# Mutational analysis of a minibinder against an ArsR family regulator

The starting binder covered a largely helical surface of an ArsR family transcriptional regulator from Halodesulfovibrio. This surface combined a hydrophobic stretch with several lysines and a small polar patch. The binder, a 90-residue miniprotein, lay across it mainly through its fourth helix, supported by the following loop and the fifth helix.

Target sequence: MTTHKLPLKMSIAQIFTDQAPRTKHHVFVELKSSYGTEKQFTRDTIENHLMSLKAVGILKAEEARLTARNELVQAYVITSFGLSKLASKLN

Starting binder sequence: MKVKLTKKIRKELGLPPDPVGPPEFERKLQETFDNEEELKEELIEAIKSLKDPKKIKLAKEVYKDFESFVKDDENEIESLVQAIFFVENL

Predicted starting complex, target first:
Amino acid sequence: MTTHKLPLKMSIAQIFTDQAPRTKHHVFVELKSSYGTEKQFTRDTIENHLMSLKAVGILKAEEARLTARNELVQAYVITSFGLSKLASKLN
Amino acid sequence: MKVKLTKKIRKELGLPPDPVGPPEFERKLQETFDNEEELKEELIEAIKSLKDPKKIKLAKEVYKDFESFVKDDENEIESLVQAIFFVENL
């Protein structure tokens, strides 16, 4: 099936619409099959997108989580504003 | 539209949660937040004060995301204040 691909930032925002909390590592794993060959597909770029979406109110921060390697990472979840805004923008 | 200086917004700006200052000061503070153009200028000034190229890139992404997602929305002023606070604390 041939479909055009959303910009990475929009795909990141879209996966949060199920209202599940995610860290940058969850996002990386979920999108790797679709974006993994793209030069900008790095955890650093993903984290910048998450921070920007949080800064404008699409996402909000949740309690930080420890990875299996004892790294403390920020978890994010979509806001009510973000749900409403993404529904109109993706349609 | 008038911006309400809620306890949340006042806390983000480092102000007391309740208006305890002189009435003239509180009126002028509210007048600043009634003007979307002044808030946009404040965000631009916050970005201009950054020195680190990586922080500048992120702050410009924030500005771009504000315009893309928040444009003319009823939450525009609250999002703009949040964005200003974020950039000022990079």

All structures and binding outcomes were computed predictions of the interface, and none was tested experimentally. Each design added one mutation to the reference, meaning the best design up to that point, and was compared with it.

## Helix 4 and the loop that follows it

The first design carried F69N. In the starting binder, Phe69 of helix 4 sat among the target's Met10, Leu53, Ile58, Lys85, Leu86 and Lys89, and made a backbone hydrogen bond to Lys85. The prediction for F69N was a far worse binder. The variant could not be placed reliably on the target. Asparagine is small and polar, and it probably could not fill a pocket lined by hydrophobic side chains and the aliphatic stems of lysines.

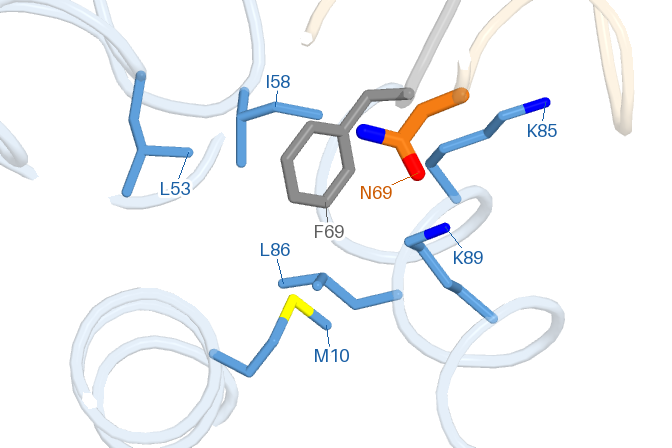
F69N overlaid on the earlier pose, with the old side chain in gray, the new one in orange, and target residues Met10, Leu53, Ile58, Lys85, Leu86 and Lys89 in blue. Here and below, any dashes link polar atoms that lie close in one sampled model; only those that persist from model to model count as bonds in the text.

D65E lengthened an acidic side chain one turn away. The binder's Asp65 formed a salt bridge with target Lys9, hydrogen-bonded to Ser52 and touched Val56. In the modelled complex, the D65E variant bound much less favorably than the reference, and no dependable pose emerged. Because the charge was unchanged, the loss suggested a geometric requirement, with the shorter aspartate holding its carboxylate where it could serve both the lysine and the serine.

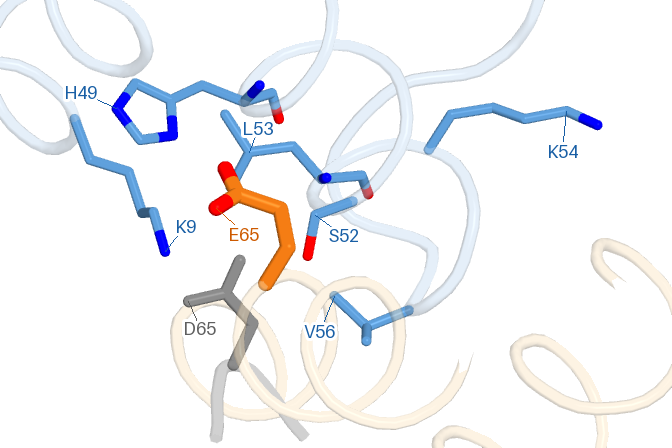
D65E superimposed on the earlier pose, near target residues Lys9, Ser52 and Val56.

E61D made the opposite exchange. The binder's Glu61 lay against target Lys9, His49 and Ser52, with a salt bridge to the lysine, a hydrogen bond to the histidine and a backbone hydrogen bond to the serine. The variant's predicted affinity sank below that of the reference. Its position on the target was uncertain, but a side chain shorter by one methylene would plausibly struggle to reach both Lys9 and His49.

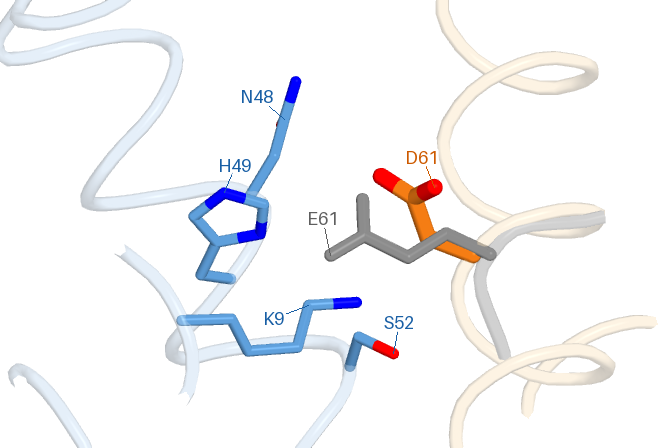
E61D beside target residues Lys9, Asn48, His49 and Ser52.

E61T replaced the same glutamate, the partner of target Lys9 and His49, with a short, neutral residue. The computed result of taking on this mutation was a loss of binding, again without a well-defined complex. Threonine can form hydrogen bonds, but it probably lacked both the reach and the charge used at this site.

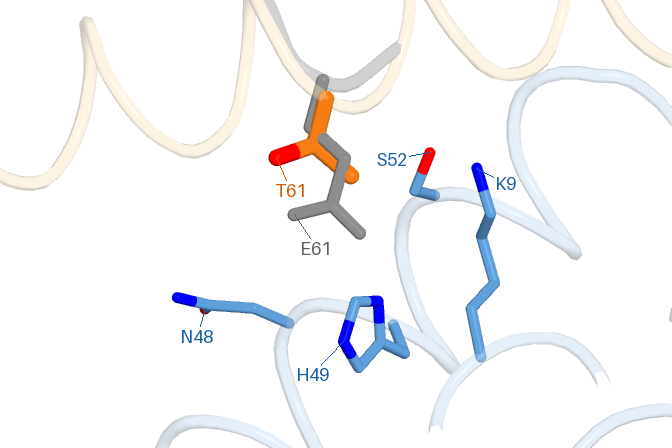
E61T with the target's Lys9, Asn48, His49 and Ser52.

D73N altered the loop after helix 4, where the binder's Asp73 rested on target Phe81 and formed a salt bridge with Lys85. The predicted verdict on D73N was greatly reduced binding. No trustworthy pose was obtained. Asparagine is nearly the same shape as aspartate, which pointed to the negative charge as the important feature. The starting design remained the reference.

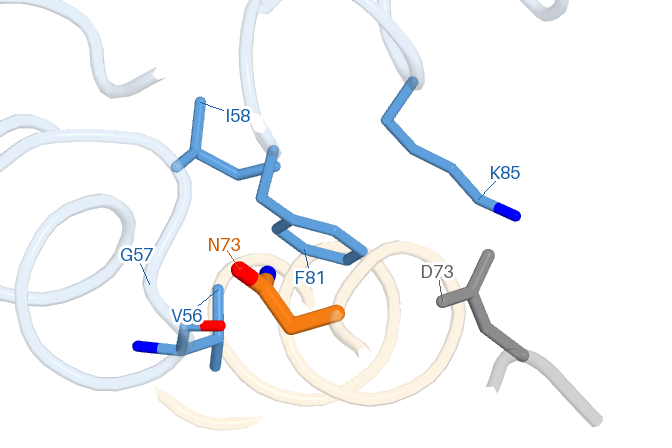
D73N laid onto the earlier pose, with target residues Val56, Gly57, Ile58, Phe81 and Lys85.

## Helices 4 and 5

S79T added a methyl group in helix 5, where the binder's Ser79 hydrogen-bonded to the backbone of target Val56. The calculations indicated a probable gain in affinity, and this design became the reference. Thr79 leaned against Val56 in place of making the hydrogen bond. Nearby, the binder's Asp73 gained close contact with target Lys85, while its Phe69 lost packing against that lysine and its Asn75 parted from target Phe81. The added nonpolar surface may have suited the valine, although the neighboring shifts could also have contributed.

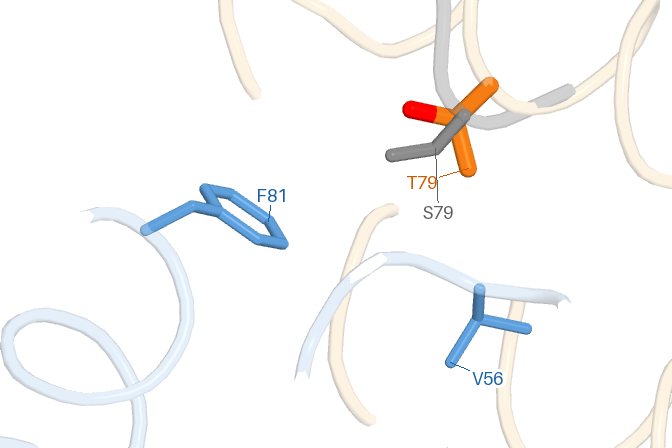
S79T next to target residues Val56 and Phe81.

F69M exchanged an aromatic ring for a flexible hydrophobic chain. In the new reference, the binder's Phe69 contacted target Met10, Leu53, Ile58 and Lys89. The mutation gave a far worse predicted binder. Met69 still touched Leu53 and Ile58 and made a backbone hydrogen bond to target Lys85, but it no longer met Met10 or Lys89. The binder's Ser68 also lost a hydrogen bond to Lys89. Hydrophobicity alone therefore seemed insufficient, and the pocket appeared to favor the breadth and rigidity of a phenyl ring.

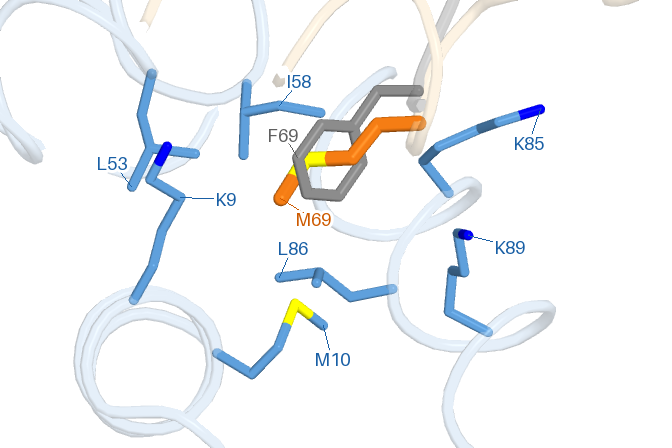
F69M among target residues Met10, Leu53, Ile58, Lys85, Leu86 and Lys89.

E61Y placed an aromatic side chain where the binder's glutamate linked target Lys9 and His49. In simulations of the complex, this variant bound far less favorably than the reference and had no clear binding mode. Tyrosine could not supply the salt bridge, and its bulk may also have crowded the polar patch.

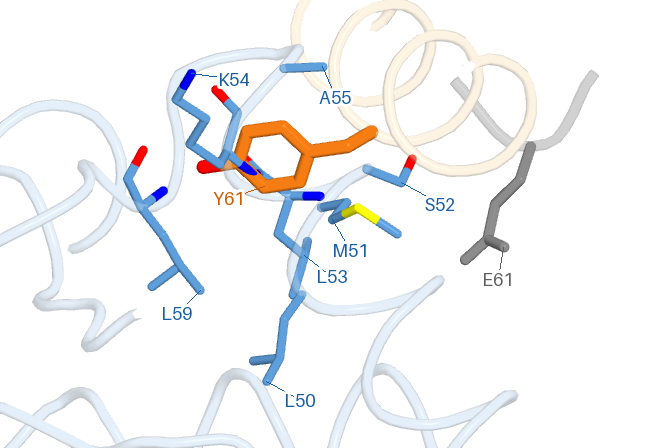
E61Y overlaid on the earlier pose, with target residues including Met51, Ser52, Leu53, Lys54 and Ala55.

F86Y added a hydroxyl to the binder's Phe86, a helix 5 residue that rested on target Ala55. The variant's expected affinity fell below that of the reference. Tyr86 kept the same contact, so the contacts did not explain the loss. One possibility was that the hydroxyl carried a desolvation cost without finding a partner on the target.

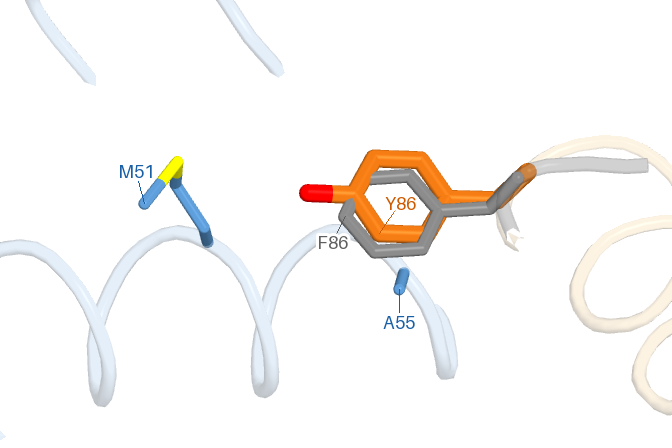
F86Y near target residues Met51 and Ala55.

## The binder's N-terminal half and helix 4

F33P changed a loop residue, the binder's Phe33, that had no steady contact with the target. Adopting it resulted in a predicted improvement in binding, and S79T/F33P became the reference. Pro33 did not engage the target either, but the binder's N-terminus now joined a target strand. Its Met1 lay against target Leu66, and main-chain hydrogen bonds linked Met1 to Leu66 and the binder's Val3 to target Ala64. Proline restricts the backbone, so it may have favored a loop conformation that brought the N-terminus to this strand. Removal of the phenyl ring could equally have played a part.

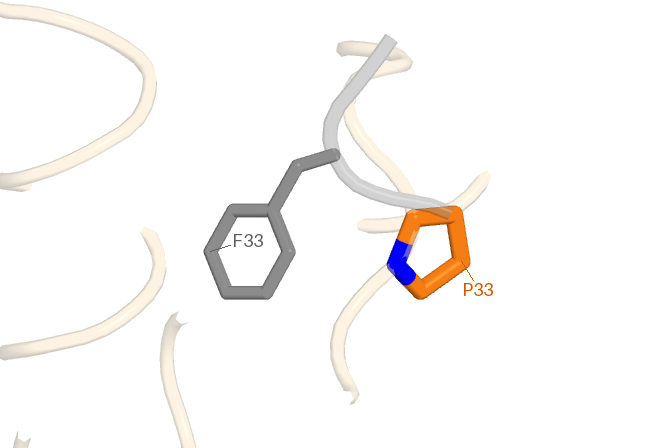
F33P in its binder loop, with no target residue close enough to be drawn.

E61A trimmed the binder's Glu61 to a methyl group, removing the carboxylate that engaged target Lys9 and His49. The computed verdict was reduced binding. Ala61 retained only the backbone hydrogen bond to target Ser52, and the hydrogen bond from the binder's Ser68 to target Lys89 disappeared. Since alanine suits helices and is unlikely to clash, the loss suggested that the glutamate's own interactions were valuable.

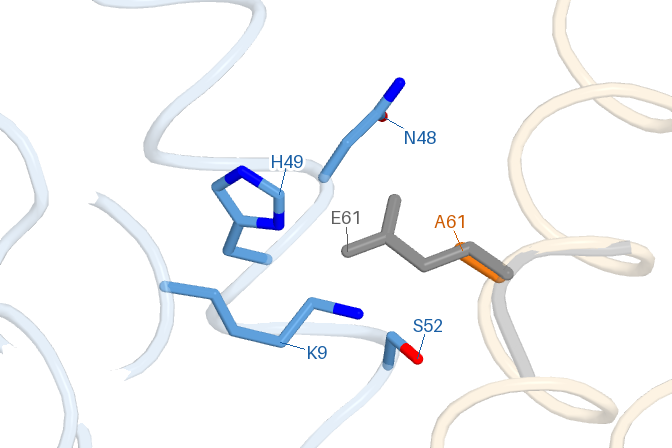
E61A facing target residues Lys9, Asn48, His49 and Ser52.

V62Y enlarged the neighboring binder residue. Val62 fitted against target Ser52 and Ala55 and made a backbone hydrogen bond to Ser52. The model pointed to a large loss in affinity and gave no reliable arrangement of the two chains. Small target residues such as serine and alanine let helices approach closely, which probably left too little room for a tyrosine ring.

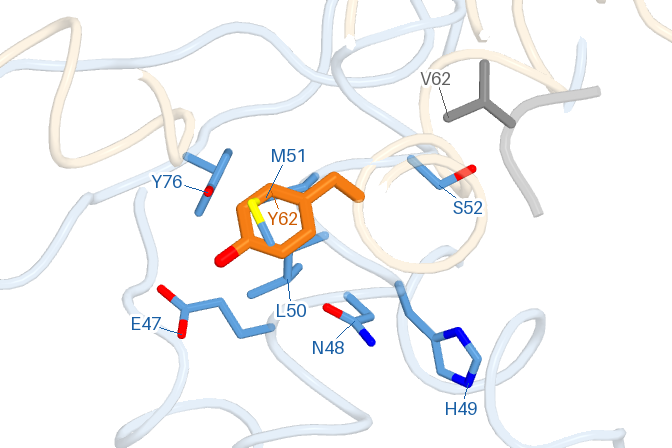
V62Y superimposed on the earlier pose, with target residues including Asn48, Met51, Ser52 and Tyr76.

E61V put a branched hydrophobic residue in place of the binder's glutamate beside target Lys9, His49 and Ser52. The variant was modelled to bind much less favorably than the reference. Val61 kept its contact and backbone hydrogen bond with Ser52 but reached neither Lys9 nor His49. Further along the binder's helix, Asp65 lost packing against Lys9, Ser68 lost a hydrogen bond to target Lys89, and Phe69 lost contact with that same lysine. A new contact between the binder's Lys2 and target Glu63 did not compensate. Valine's poorer fit to a helix may have compounded the loss of the carboxylate.

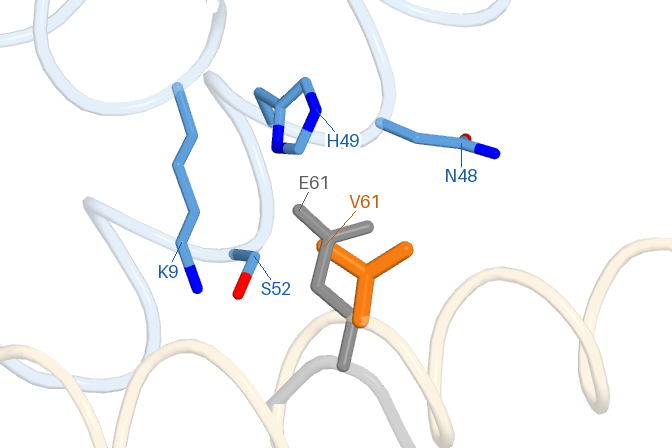
E61V alongside target residues Lys9, Asn48, His49 and Ser52.

L15K introduced a charge into a binder loop, where Leu15 touched target Met51 and Gln74 in the current reference. Predicted affinity dropped far below that of the reference, and the variant could not be positioned with confidence. Lysine was probably a poor substitute against the nonpolar methionine, and its charge may have been unwelcome on a surface already bearing several lysines.

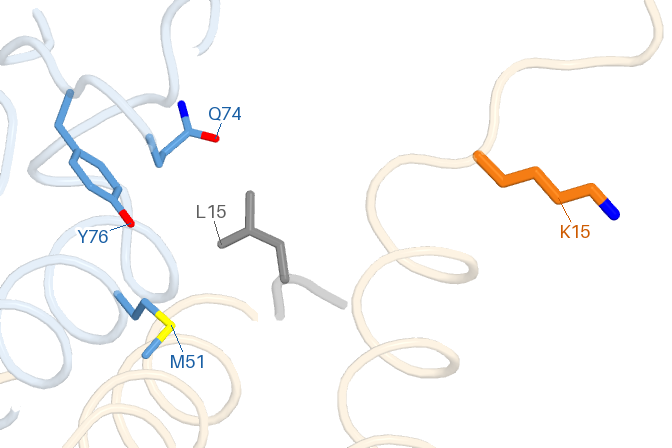
L15K laid onto the earlier pose, near target residues Met51, Gln74 and Tyr76.

F69H kept an aromatic ring where the binder's Phe69 met target Met10, Leu53, Ile58 and Lys89. The expected result of this substitution was a large loss of binding. No convincing complex was found. Histidine is smaller and more polar than phenylalanine, and together with the asparagine and methionine designs it suggested that the pocket needed size, flatness and hydrophobicity at once.

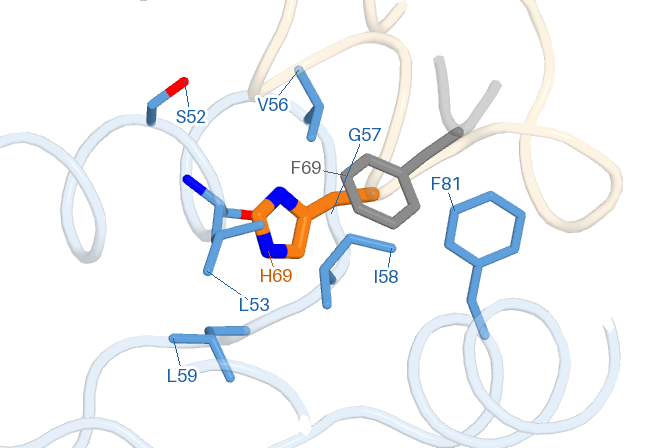
F69H overlaid on the earlier pose, with target residues including Leu53, Val56, Ile58 and Phe81.

## The rim of the interface and positions beyond it

Q82Y changed the binder's Gln82 in helix 5, which hydrogen-bonded to the backbone of target Ala55. The verdict from the prediction was weaker binding. Tyr82 lay against Ala55 and hydrogen-bonded to target Lys54 instead. Elsewhere, the binder's Lys2 gained contact with target Glu63, while its Val3 lost contact with target Leu66. The glutamine's bond to the relatively fixed main chain may have been worth more than a bond to a mobile lysine.

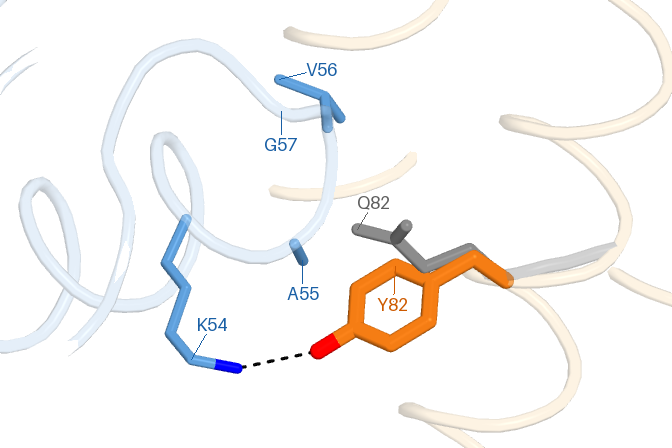
Q82Y beside target residues Lys54, Ala55, Val56 and Gly57.

P22D replaced the binder's Pro22, a loop residue with no persistent target contact. The calculations read as a probable gain in affinity, and S79T/F33P/P22D became the reference. Asp22 made no steady contact itself. However, the binder's Asp18 formed a salt bridge with target Lys54, its Arg10 hydrogen-bonded to target Gln74, and its Lys2 touched target Glu63, while its Val3 lost contact with target Leu66. Releasing the proline's constraint may have let the loop present Asp18 to the lysine, and the extra negative charge may also have suited this basic surface.

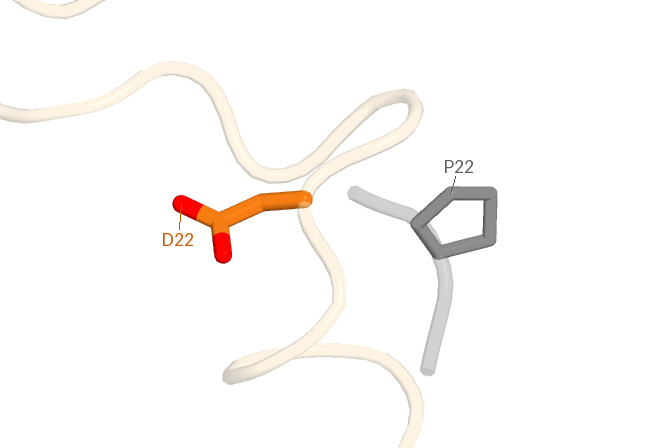
P22D with the old binder laid onto the new pose and no target residue near enough to be drawn.

Y63L altered the binder's Tyr63, which belonged to helix 4 but did not consistently touch the target. The prediction was a worse binder. Leu63 also stayed clear of the target, yet the salt bridge between the binder's Asp18 and target Lys54 was lost, as was a close like-charge approach of the binder's Arg10 to that lysine. The tyrosine may have helped to position the N-terminal region from within the binder.

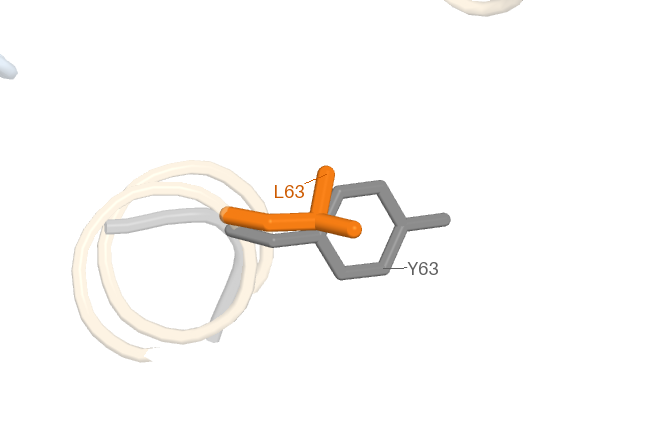
Y63L in the binder, with no target residue within drawing range.

T32S removed a methyl group from the binder's Thr32, another loop residue without a steady target contact. In the simulated complex, the variant bound far less favorably than the reference and had no reliable pose. The contacts offered no explanation, although an effect on the loop's conformation was possible.

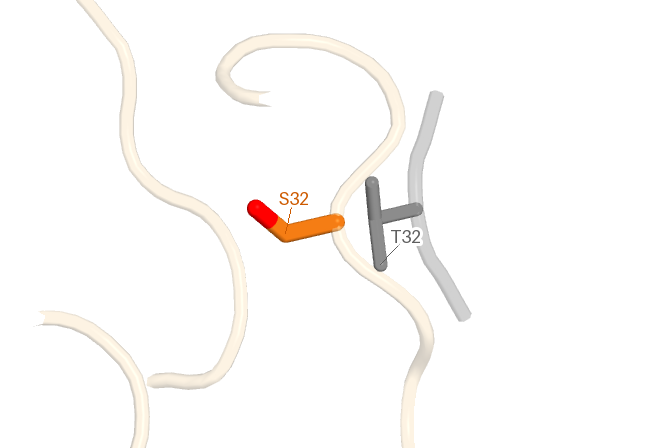
T32S superimposed on the earlier pose, with no target residue close enough to show.

## The whole interface

The best design overall was P22D/F33P/S79T. Its interface was modelled with confidence, and it was predicted to bind far better than the starting design.

Final binder sequence: MKVKLTKKIRKELGLPPDPVGDPEFERKLQETPDNEEELKEELIEAIKSLKDPKKIKLAKEVYKDFESFVKDDENEIETLVQAIFFVENL

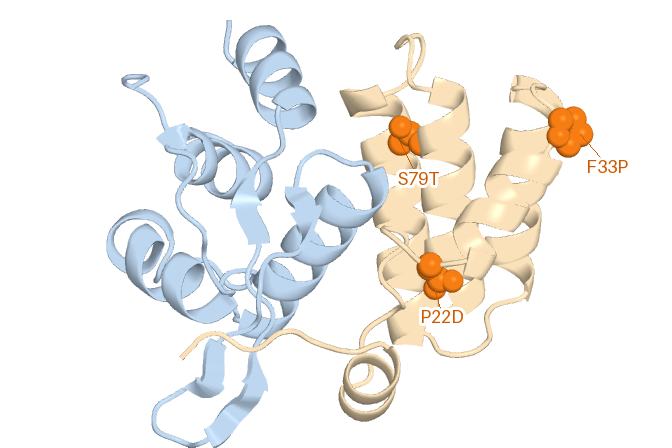
The final complex, with the target in pale blue, the binder in pale orange and the side chains changed by P22D/F33P/S79T as orange spheres.

The predictions favored an interface built on binder helix 4, with phenylalanine at position 69 filling the pocket formed by target Met10, Leu53, Ile58 and Lys89. Around it they favored acidic residues matched to the target's lysines: the longer Glu61 for Lys9 and His49, the shorter Asp65 for Lys9 and Ser52, and the charged Asp73 for Lys85. A compact valine at binder position 62 suited the close approach to target Ser52 and Ala55. In helix 5, the preferred residues were Thr79 against target Val56, Gln82 bonding to the target backbone, and Phe86 against target Ala55.

The predictions also favored extending the interface through the binder's N-terminal region, with main-chain pairing to target Ala64 and Leu66 and a salt bridge from Asp18 to target Lys54. The pairing appeared with Pro33 and the salt bridge with Asp22, neither of which steadily touched the target. The changes to avoid in the binder, on this computed evidence, were neutralizing Glu61 or Asp73, resizing Glu61 or Asp65, making position 69 more polar or flexible, placing tyrosine at 61, 62, 82 or 86, and placing lysine at 15. Even away from the contact surface, the predictions favored keeping Thr32 and Tyr63.